Reading a predicted antibody interface, one substitution at a time

Target, an ErfK/YbiS/YcfS/YnhG family protein from Clostridium: MSLTKEFLCSTGVNGKETPKGTFTVQNKGDWFYTDKYDQGGKYWVGFKGNYLFHSVPFDKEQKKIVDTTLGKPASHGCIRLKVDESKWVYDNVPIGSKVIVK
Starting antibody Fv, heavy chain then light chain: VH: EVQLQQSGPELVKPGASVKISCKASGYNFTKDIINWVKQSHGKSLEWIGDIFPQIGFPSYNQKFKARATLTVDKSSSTAYMELRSLTSEDSAVYYCVKEGPRRKKRWWPGVWGTGTTVTVSS VL: DIVMTQSPASLAVSLGQRATISCRASKSVIYLGYDVMHWYQQKPGQPPKLLIYLADKLASGVPVRFSGSGSGTDFTLNIHPVEEEDVATYYCQHDYVGEDTFGSGTKLEIK

Predicted complex (target, then binder):
Amino acid sequence: MSLTKEFLCSTGVNGKETPKGTFTVQNKGDWFYTDKYDQGGKYWVGFKGNYLFHSVPFDKEQKKIVDTTLGKPASHGCIRLKVDESKWVYDNVPIGSKVIVK
Amino acid sequence: EVQLQQSGPELVKPGASVKISCKASGYNFTKDIINWVKQSHGKSLEWIGDIFPQIGFPSYNQKFKARATLTVDKSSSTAYMELRSLTSEDSAVYYCVKEGPRRKKRWWPGVWGTGTTVTVSS
Amino acid sequence: DIVMTQSPASLAVSLGQRATISCRASKSVIYLGYDVMHWYQQKPGQPPKLLIYLADKLASGVPVRFSGSGSGTDFTLNIHPVEEEDVATYYCQHDYVGEDTFGSGTKLEIK
């Protein structure tokens, strides 16, 4: 098995840790927004309940990135990627793919 | 005004299943997570799981994962919890709970549903 | 996960006196500068009713005889003066981590 792509990401902050373990890609969507955090994400890919890969977070109108942090914990549990890399995962990683979080 | 109206009481036999509804009004159903909580006869509250209607894929407490199914119907703004293979230990009041904002400017705890009593007896 | 330890399990208090209920978290529940700890009152046959949110903020319509205090890991609900209508079970709850956790509850009775 050879490496296809390598992306810098950010996972959940202390106390909001991204779940560790082995999962499968369950579903995908273009955009989500939650009033809970007043944030949304593009090109999301679900792997456990409401835990997702998705872009760095945007505001409700999808106009402004509200947190550009990558490479260190920053989220409420989801896995954040650069916008174009999140799109790559969305486009190229099929439903049913194995997801290992360690 | 945010309201979560739950279906009425259920009396069922051991081994059966129940499916409880939670109809939401007063907010955009797709934009907040719905949690499900169990409360046995005056005991502590247990989290069953949650579902974000926009995503549509639930998370479960491991204790309930084999027997519980959470779904949503966005067109009717209704969340559902099905619990299978019931025993007397499942006799409880079940609540849906809408999460509130958790932001620096605006934080508010969840809104509770009306509750659904499930009684499992032979 | 953060474990909530609530005490006492039951409490009998004379009318007009003070009831004090404690809740201890196994780890700090501070998020974004807030203690994300809440207190609920539950009477038989009713859903839990929010009393105190973010450790010390009184919910709308709740009498001022209810107050919350504490920070980080140690929290207290006070009821003073205790009235007949306060007979209920009281729960603390945190929502700091992905799974919400409630305390085991404290029954308040009038003696």
């Amino acid at each position: 098995m050879s490496l296809t792509k390598e992306f810098l990401c950010s996972t959940g902050v202390n106390g909001k840790e991204t779940p560790k373990g082995t999962f499968t890609v369950q579903n995908k969507g273009d955009w989500f927004y939650t009033d809970k955090y007043d944030q949304g994400g593009k090109y999301w890919v679900g792997f456990k309940g409401n835990y997702l890969f998705h872009s760095v977070p945007f505001d409700k109108e999808q106009k402004k990135i509200v947190d550009t942090t990558l490479g260190k914990p920053a989220s409420h549990g989801c896995i954040r990627l650069k916008v174009d890399e999140s799109k790559w995962v969305y486009d190229n990683v099929p439903i049913g793919s194995k997801v290992i979080v360690k | 005004e945010v309201q979560l109206q739950q279906s009425g009481p259920e009396l069922v036999k051991p081994g059966a299943s129940v499916k409880i509804s939670c109809k939401a009004s007063g907010y955009n159903f797709t934009k907040d997570i719905i949690n499900w909580v169990k409360q046995s006869h005056g005991k502590s509250l247990e989290w069953i799981g949650d579902i974000f209607p926009q995503i549509g894929f639930p998370s479960y407490n491991q204790k309930f994962k084999a027997r519980a199914t959470l779904t949503v119907d966005k067109s009717s703004s209704t969340a559902y919890m099905e619990l299978r293979s019931l025993t007397s230990e499942d006799s409880a009041v079940y609540y849906c709970v809408k999460e509130g904002p958790r932001r620096k400017k605006r934080w508010w705890p969840g809104v509770w549903g009306t509750g659904t009593t499930v009684t499992v007896s032979s | 996960d953060i474990v909530m330890t609530q005490s006492p399990a039951s409490l009998a208090v004379s009318l007009g006196q003070r009831a004090t209920i404690s809740c201890r978290a196994s780890k700090s529940v501070i998020y974004l500068g807030y203690d994300v700890m809440h207190w609920y009152q539950q009477k038989p046959g009713q859903p839990p009713k929010l009393l105190i949110y973010l450790a010390d903020k009184l919910a709308s319509g709740v009498p001022v005889r209810f107050s919350g205090s504490g920070s980080g890991t140690d929290f207290t609900l006070n009821i003073h003066p205790v009235e007949e209508e306060d007979v209920a079970t009281y729960y603390c709850q945190h929502d700091y981590v992905g799974e919400d956790t409630f305390g085991s509850g404290t029954k308040l009775e009038i003696k």

The family is best known for enzymes that cross-link the bacterial cell wall. The patch of interest combines strand residues (Q26, N27, W31, F32, Y33, T34, D38, W44, G46, L52) with loop residues (K16, D35, K36, Y37, G49, N50, K60, H76). It offers aromatic surface, polar side chains, and both lysines and aspartates. Residues are numbered sequentially along each chain, not by an antibody scheme.

Every structure and every change in binding described here comes from a prediction model, and nothing was measured in the lab. The starting antibody has no clearly predicted way of sitting on the target. Each candidate below is compared with the working design, meaning the best one so far.

Problem: Heavy W108 is in CDR-H3, in a loop crowded with arginines and lysines. With no reliable starting pose, its contacts are unknown. What does the substitution W108D do?

Solution: The candidate is predicted to be beneficial and becomes the working design. Heavy D108 makes no steady contact with the target, so direct contact doesn't explain the gain. Its negative charge may help balance the basic loop around it.

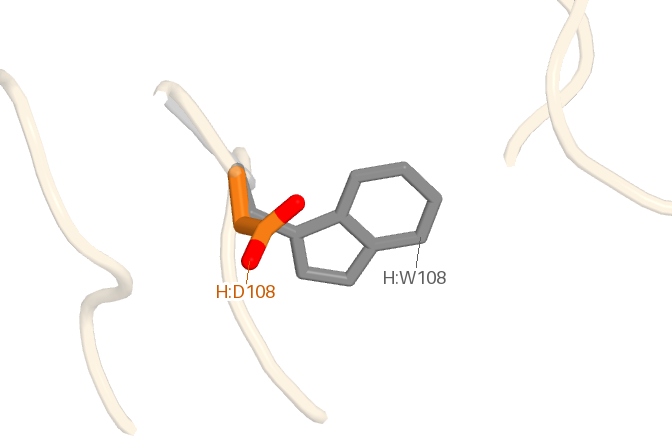
Close-up of heavy W108D, with the old side chain gray and the new one orange (target residues, where drawn, are blue); no target residue is close enough to be drawn. Only one of the repeated predictions is pictured each time, with dashes for its possible hydrogen bonds; the text goes by what most predictions agree on, which may be fewer bonds.

Problem: Three heavy-chain substitutions come together: F52H and F57I in CDR-H2, and R102G in CDR-H3. F52 lies against target T34 and N50, and F57 against Q26, N27 and G49. R102 covers K36 and Y37 and pairs backbone to backbone with K36, though its positive charge is close to K16 and K36. Can the interface absorb all three?

Solution: This candidate is expected to be a much weaker binder, and the working design stays. The predicted pose is lost, so there are no new contacts to read. Two aromatic rings and a long side chain disappear at once, and the loss can't be assigned to any one of them.

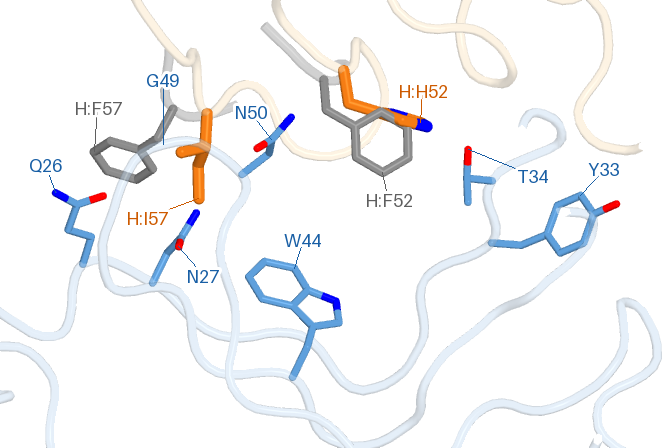
Close-up of heavy F52H and F57I, laid onto the earlier design's pose, with target Q26, N27, Y33, T34, W44, G49 and N50.

Problem: The next candidate combines heavy I33S in CDR-H1, F57T in CDR-H2 and G100E in CDR-H3. I33 has light contact with target K36 and N50, F57 rests on Q26, N27 and G49, and G100 only grazes K36. How do these smaller or more polar choices fare?

Solution: It ranks far lower in the predictions, so the working design is kept. Again no dependable pose remains. A glutamate near K36 looks reasonable on charge alone, so charge doesn't explain the result, and the three effects can't be separated.

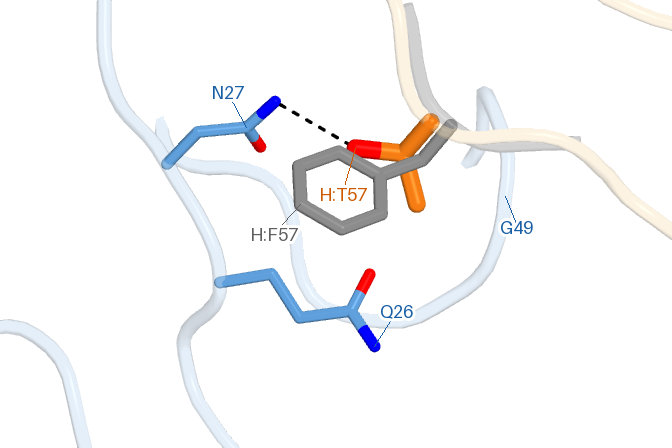
Close-up of heavy F57T with target Q26, N27 and G49.

Problem: Now both chains change: heavy D32E in CDR-H1, light Y31W in CDR-L1 and light D95I in CDR-L3. Heavy D32 is near the like-charged target D35, but its side chain hydrogen-bonds to the backbone of K36. Light Y31 lies against K16 and H76 and hydrogen-bonds to H76. Light D95 sits at the edge of K16. What happens when all three are replaced?

Solution: Predicted binding is sharply reduced, and the candidate is set aside. No trustworthy pose survives. Isoleucine does remove a negative charge beside K16, which may contribute, but the combination hides each substitution's share.

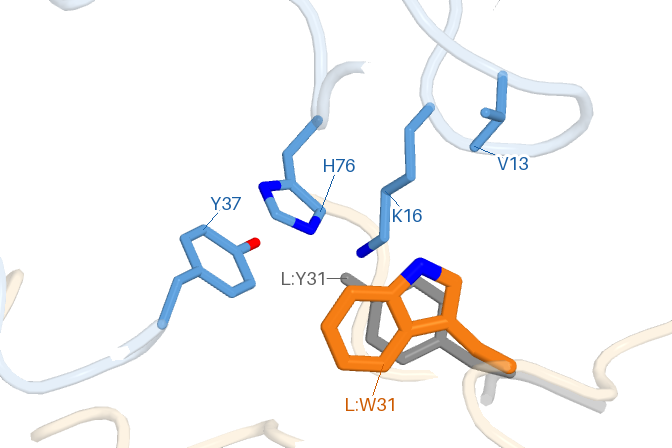
Close-up of light Y31W with target V13, K16, Y37 and H76.

Problem: Heavy R102 is now tested alone, as R102S. The arginine covers target K36 and Y37 and shares a backbone-to-backbone hydrogen bond with K36, yet it also brings positive charge near K16 and K36. Does a small, neutral side chain suit the spot?

Solution: The candidate underperforms in silico by a wide margin, and the working design is unchanged. The pose is no longer predicted with confidence. Serine is probably too short to cover K36 and Y37 as arginine does.

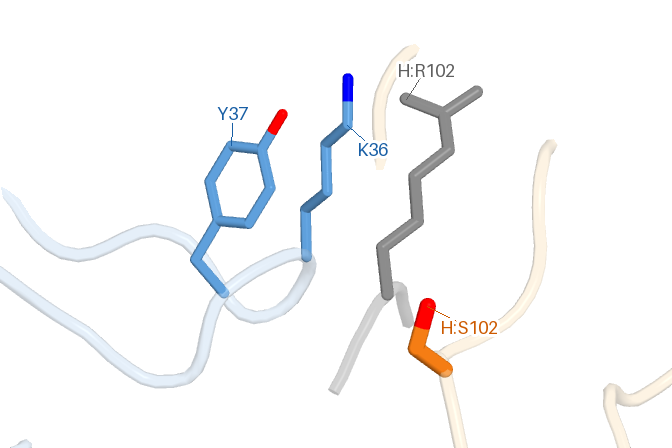
Close-up of heavy R102S, laid onto the earlier design's pose, with target K36 and Y37.

Problem: Light Y31 also gets its own test, as Y31H. The tyrosine rests on target K16 and H76 and hydrogen-bonds to H76. Can histidine, another ring with polar atoms, take its place?

Solution: It is predicted to be deleterious, so the tyrosine stays. Histidine keeps the contacts with K16 and H76, including the hydrogen bond. Elsewhere, heavy R103 gains a salt bridge with D38 and the backbone of light Y96 a hydrogen bond to K16, while heavy D32 loses its bond to the K36 backbone. These contacts don't clearly explain the drop, though histidine can carry positive charge, which would be unwelcome beside K16.

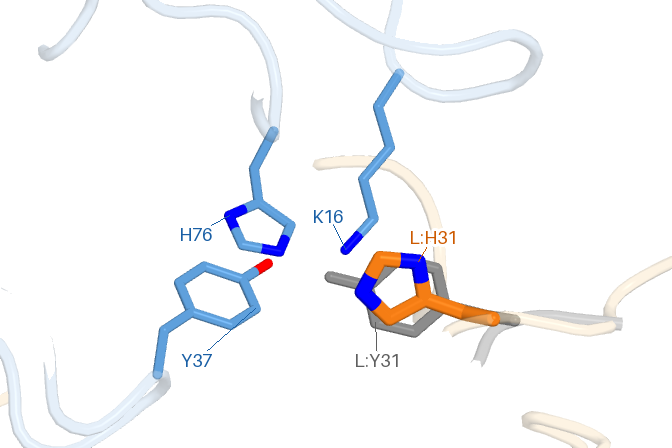
Close-up of light Y31H with target K16, Y37 and H76.

Problem: Heavy 102 returns, this time as R102M. The arginine's contacts are as before: cover over target K36 and Y37, a backbone pairing with K36, and like charge near K16 and K36. What does a long but uncharged side chain do here?

Solution: Predicted binding is improved, and R102M is carried forward. Methionine still lies against K36 and keeps the backbone pairing. Light D95 now forms a salt bridge with K16 and light Y96 covers K36, while heavy D32 loses its hydrogen bond to K36 and heavy E99 its packing there. Methionine probably helps by keeping length while removing the like charge.

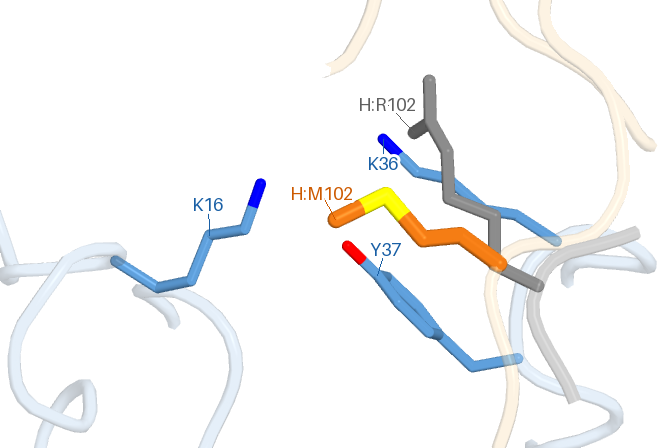
Close-up of heavy R102M with target K16, K36 and Y37.

Problem: Two heavy-chain substitutions add size at lightly used positions: I33Y in CDR-H1 and P58I in CDR-H2. I33 just reaches target N50, and P58 just reaches G49. Is there room for more?

Solution: The candidate is expected to be a far weaker binder and is dropped. Its pose can't be predicted reliably. Crowding is a plausible cause, since both new side chains are larger, but the pair leaves open which one matters.

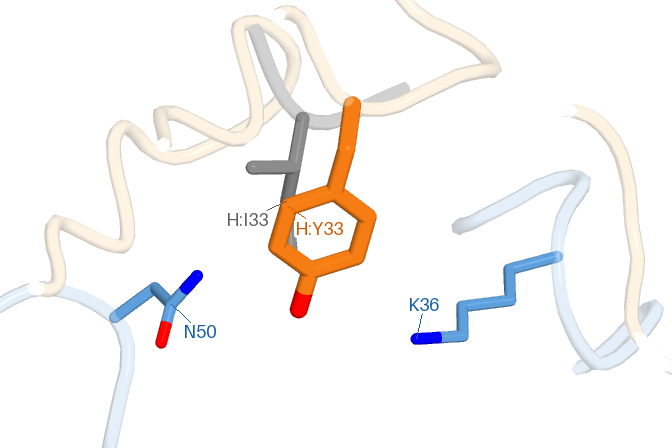
Close-up of heavy I33Y, laid onto the earlier design's pose, with target K36 and N50.

Problem: Heavy S59, in CDR-H2, has slight contact with target K48, G49 and N50. Does S59E, which places a negative charge near K48, add anything?

Solution: It is predicted to be roughly neutral, and the working design stays as it is. The glutamate does form a salt bridge with K48, and its side chain hydrogen-bonds to the backbone of G49. Heavy M102 also reaches Y37, and heavy R106 forms a salt bridge with D35. The cost of stripping water from charged groups may cancel these gains.

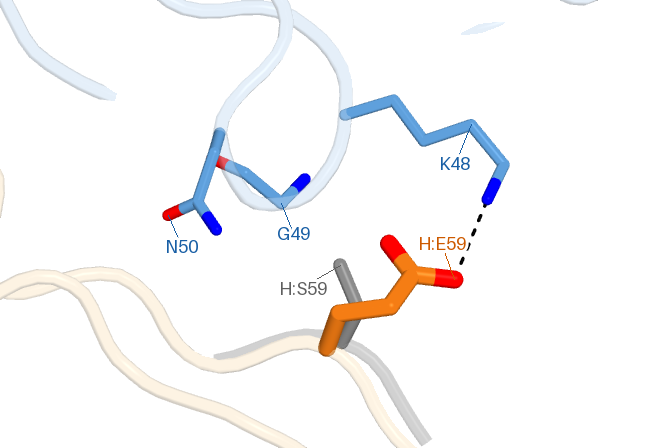
Close-up of heavy S59E with target K48, G49 and N50.

Problem: Heavy D50, in CDR-H2, is a small acidic residue in light contact with target N50. How does D50Y, which swaps the charge for a large aromatic ring, compare?

Solution: This one ranks much lower, and the aspartate remains. The predicted pose falls apart. Tyrosine both removes the acidic group and adds bulk, and either change could be responsible.

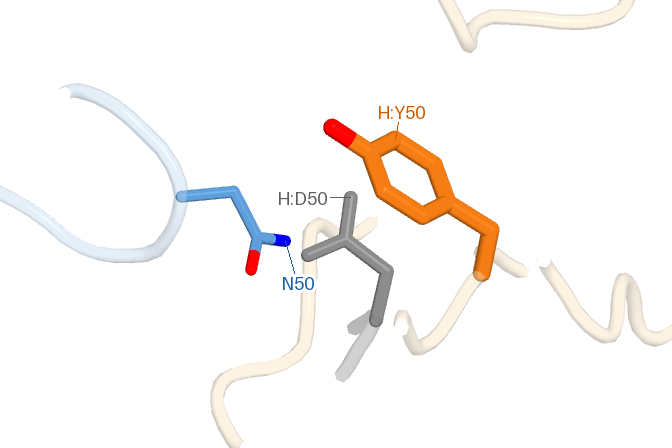
Close-up of heavy D50Y with target N50.

Problem: Heavy F57, in CDR-H2, now rests only on target Q26. Its surroundings are polar. What does F57N do on its own?

Solution: The candidate outperforms the working design in silico and replaces it. Asparagine hydrogen-bonds to Q26 and N27 and lies against Q26 and G49. A small polar side chain seems to suit this spot better than a large greasy ring, though the contacts don't show whether the new bonds or the ring's removal matters more.

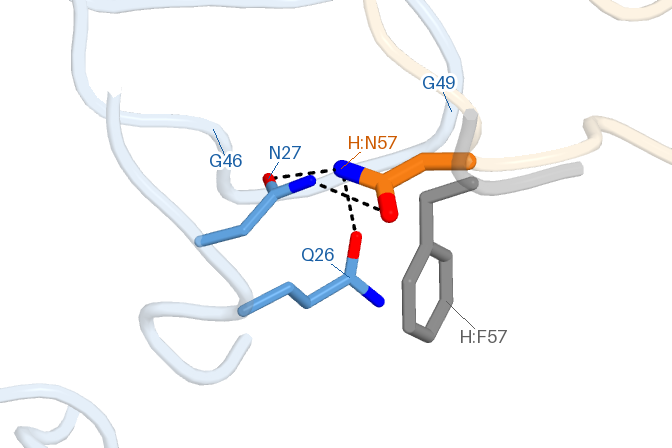
Close-up of heavy F57N with target Q26, N27, G46 and G49.

Problem: Heavy D50E is paired with light Y96N in CDR-L3. Heavy D50 now hydrogen-bonds to target N50, and light Y96 lies against K36. Do a longer acid and a smaller polar residue serve as well?

Solution: Predicted binding is essentially unchanged, so neither substitution is adopted. Glutamate keeps the hydrogen bond to N50, while light N96 has only slight contact with K36. Keeping the acid at heavy 50 may be what preserves the pose, but two opposing effects could also cancel.

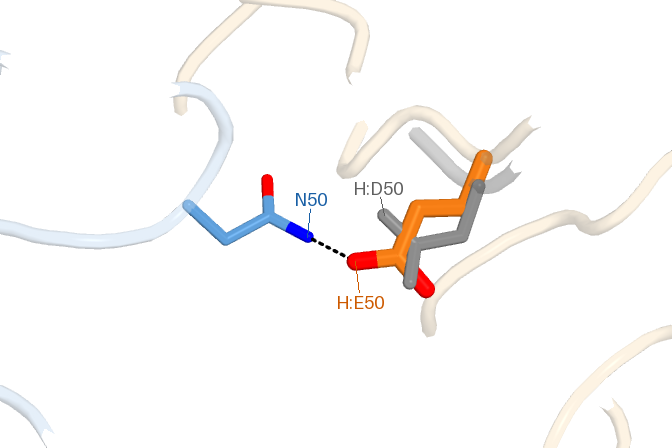
Close-up of heavy D50E with target N50.

Problem: Next come heavy D32R in CDR-H1 and heavy F52D in CDR-H2. D32 is close to the like-charged target D35. F52 covers T34, and its backbone hydrogen-bonds to N50. Does reversing one charge while adding another help?

Solution: It is predicted to be strongly deleterious, and the working design holds. No clear pose is left. Arginine should suit D35 by charge, so that simple argument fails to predict the result. Losing the ring at 52 may hurt, but this pair can't prove it.

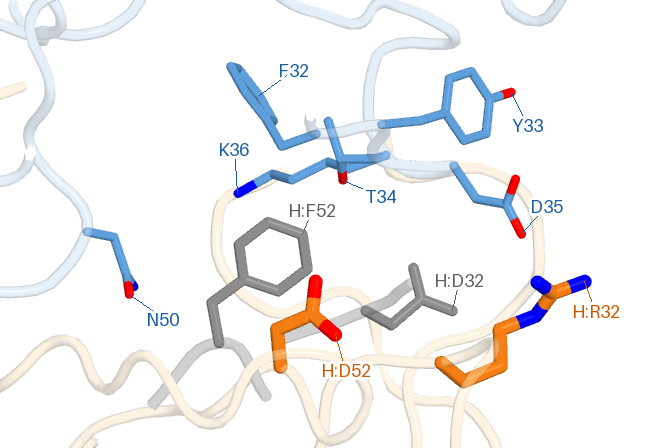
Close-up of heavy F52D and D32R, laid onto the earlier design's pose, with target F32, Y33, T34, D35, K36 and N50.

Problem: Heavy P101, in CDR-H3, has minor contact with target D35 and K36. Is the proline replaceable by a smaller residue, as in P101A?

Solution: The candidate ranks far below the working design, which is retained. Yet alanine itself sits more closely against D35 and K36. The losses are next door: heavy M102 leaves K36, and heavy R103 gives up its hydrogen bond to the D35 backbone and its contact with Y37, though it now rests on D35. The harm may therefore come through these neighbors.

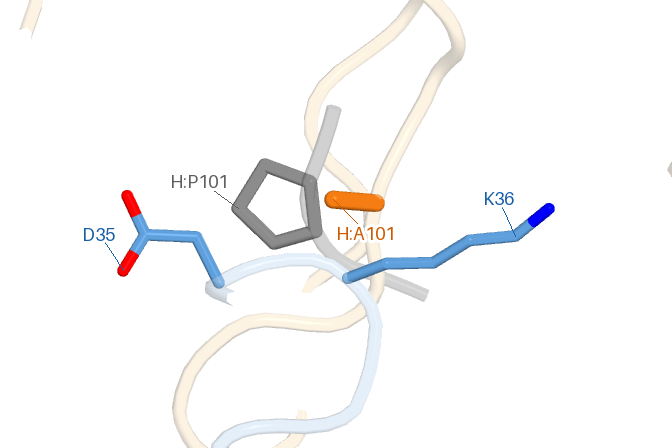
Close-up of heavy P101A with target D35 and K36.

Problem: Heavy F52 is tested alone as F52I. The phenylalanine covers target T34, and its backbone hydrogen-bonds to N50. Is any greasy side chain good enough?

Solution: Predicted binding is greatly reduced, so phenylalanine stays. Isoleucine keeps the backbone bond and touches N50, but loses T34. Heavy K31 also loses its backbone bonds to T34 and D35, and heavy R103 its contact with Y37. Isoleucine is hydrophobic too, so the aromatic ring itself appears to matter.

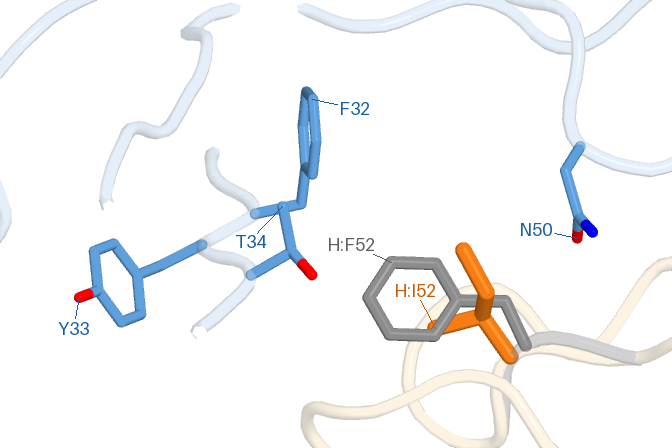
Close-up of heavy F52I with target F32, Y33, T34 and N50.

Problem: Heavy N57 hydrogen-bonds to target Q26 and N27 and rests on Q26 and G49. How much do those bonds count if N57A removes them?

Solution: Very little, it seems: the candidate is predicted to be about equal, and the working design keeps its asparagine. Alanine touches only G49. The hydrogen bonds probably add little net strength, which suggests that removing the earlier phenylalanine mattered more.

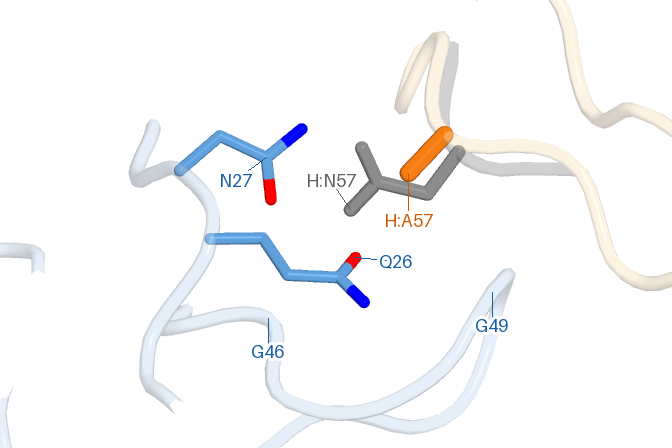
Close-up of heavy N57A with target Q26, N27, G46 and G49.

Problem: Two neighbors in CDR-H1 change together: heavy K31W and D32S. K31 rests on target Y33, makes backbone bonds to T34 and D35, and lies near the like-charged K60. D32 lies near the like-charged D35. What follows when both charges go?

Solution: The pair is expected to make a stronger binder and joins the working design. Tryptophan covers Y33 and K60 and keeps both backbone bonds, while serine sits lightly by D35. Relief of two like-charge clashes and added aromatic surface are both plausible reasons, but their shares are unknown.

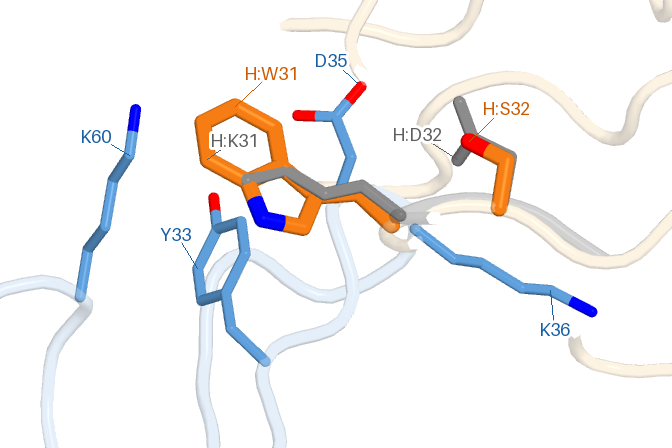
Close-up of heavy K31W and D32S with target Y33, D35, K36 and K60.

Problem: One more candidate joins heavy P101T in CDR-H3 to light Y31D in CDR-L1 and light Y96D in CDR-L3. P101 has slight contact with target D35 and K36. Light Y31 rests on K16 and hydrogen-bonds to H76, and light Y96 covers K36. Can two acids replace two tyrosines?

Solution: The candidate ranks higher and is carried forward. Light D96 stays against K36 and adds a salt bridge, light D31 keeps the bond to H76 but not the contact with K16, and heavy T101 sits closely on D35 and K36. Heavy W31 reaches D35 but loses its bond to T34, heavy E99 trades its salt bridge with K36 for packing, heavy M102 no longer covers K36, and light L32 gains Y37. Acids near lysines are a likely benefit, though the three substitutions aren't separated.

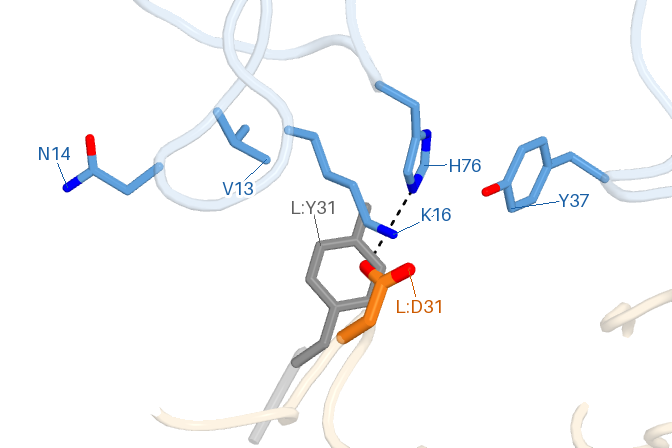
Close-up of light Y31D with target V13, N14, K16, Y37 and H76.

This last candidate is the best overall, and it is predicted to be far stronger than the starting antibody, with a confident pose. It carries heavy K31W, D32S, F57N, P101T, R102M and W108D, and light Y31D and Y96D.

Final design, heavy chain then light chain: VH: EVQLQQSGPELVKPGASVKISCKASGYNFTWSIINWVKQSHGKSLEWIGDIFPQIGNPSYNQKFKARATLTVDKSSSTAYMELRSLTSEDSAVYYCVKEGTMRKKRWDPGVWGTGTTVTVSS VL: DIVMTQSPASLAVSLGQRATISCRASKSVIDLGYDVMHWYQQKPGQPPKLLIYLADKLASGVPVRFSGSGSGTDFTLNIHPVEEEDVATYYCQHDDVGEDTFGSGTKLEIK

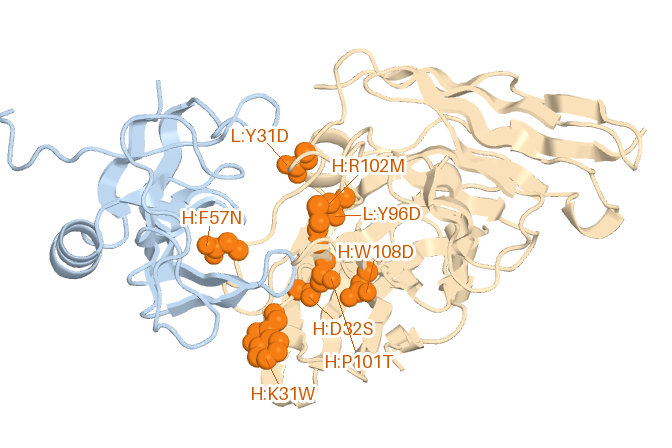
The whole final complex, with the target pale blue, the binder pale orange, and the side chains that differ from the start shown as orange spheres.

What does this target want from a binder? The predictions most clearly favor an aromatic ring at heavy 52, where phenylalanine covers T34 and even isoleucine fails. At heavy 50 they favor a compact acid that bonds to N50: tyrosine is strongly disfavored, while glutamate looks tolerable, though it was tested only alongside another change. Heavy 57, beside Q26, N27 and G49, suits a small side chain, and asparagine and alanine score alike.

In CDR-H3, heavy 102 favors a long, uncharged side chain beside K36, with methionine ahead of arginine and serine far behind. Heavy 101 is sensitive: alanine is poor, while threonine appears in the best design, but only with other changes. Heavy R103 is worth protecting for its salt bridge with D35.

At heavy 31 and 32, tryptophan and serine work as a pair, covering Y33 and K60 and avoiding like charge near K60 and D35. On the light chain, acids face the basic edge: D95 pairs with K16, D96 with K36, and D31 bonds to H76. The support for D31 and D96 comes from a combined change.

The things to avoid are short side chains at heavy 102, loss of the ring at heavy 52, and bulk at heavy 50. Extra contacts are also no guarantee, as the new salt bridge at heavy 59 shows. All of this describes what the model prefers, and whether any of these antibodies really binds is still unknown.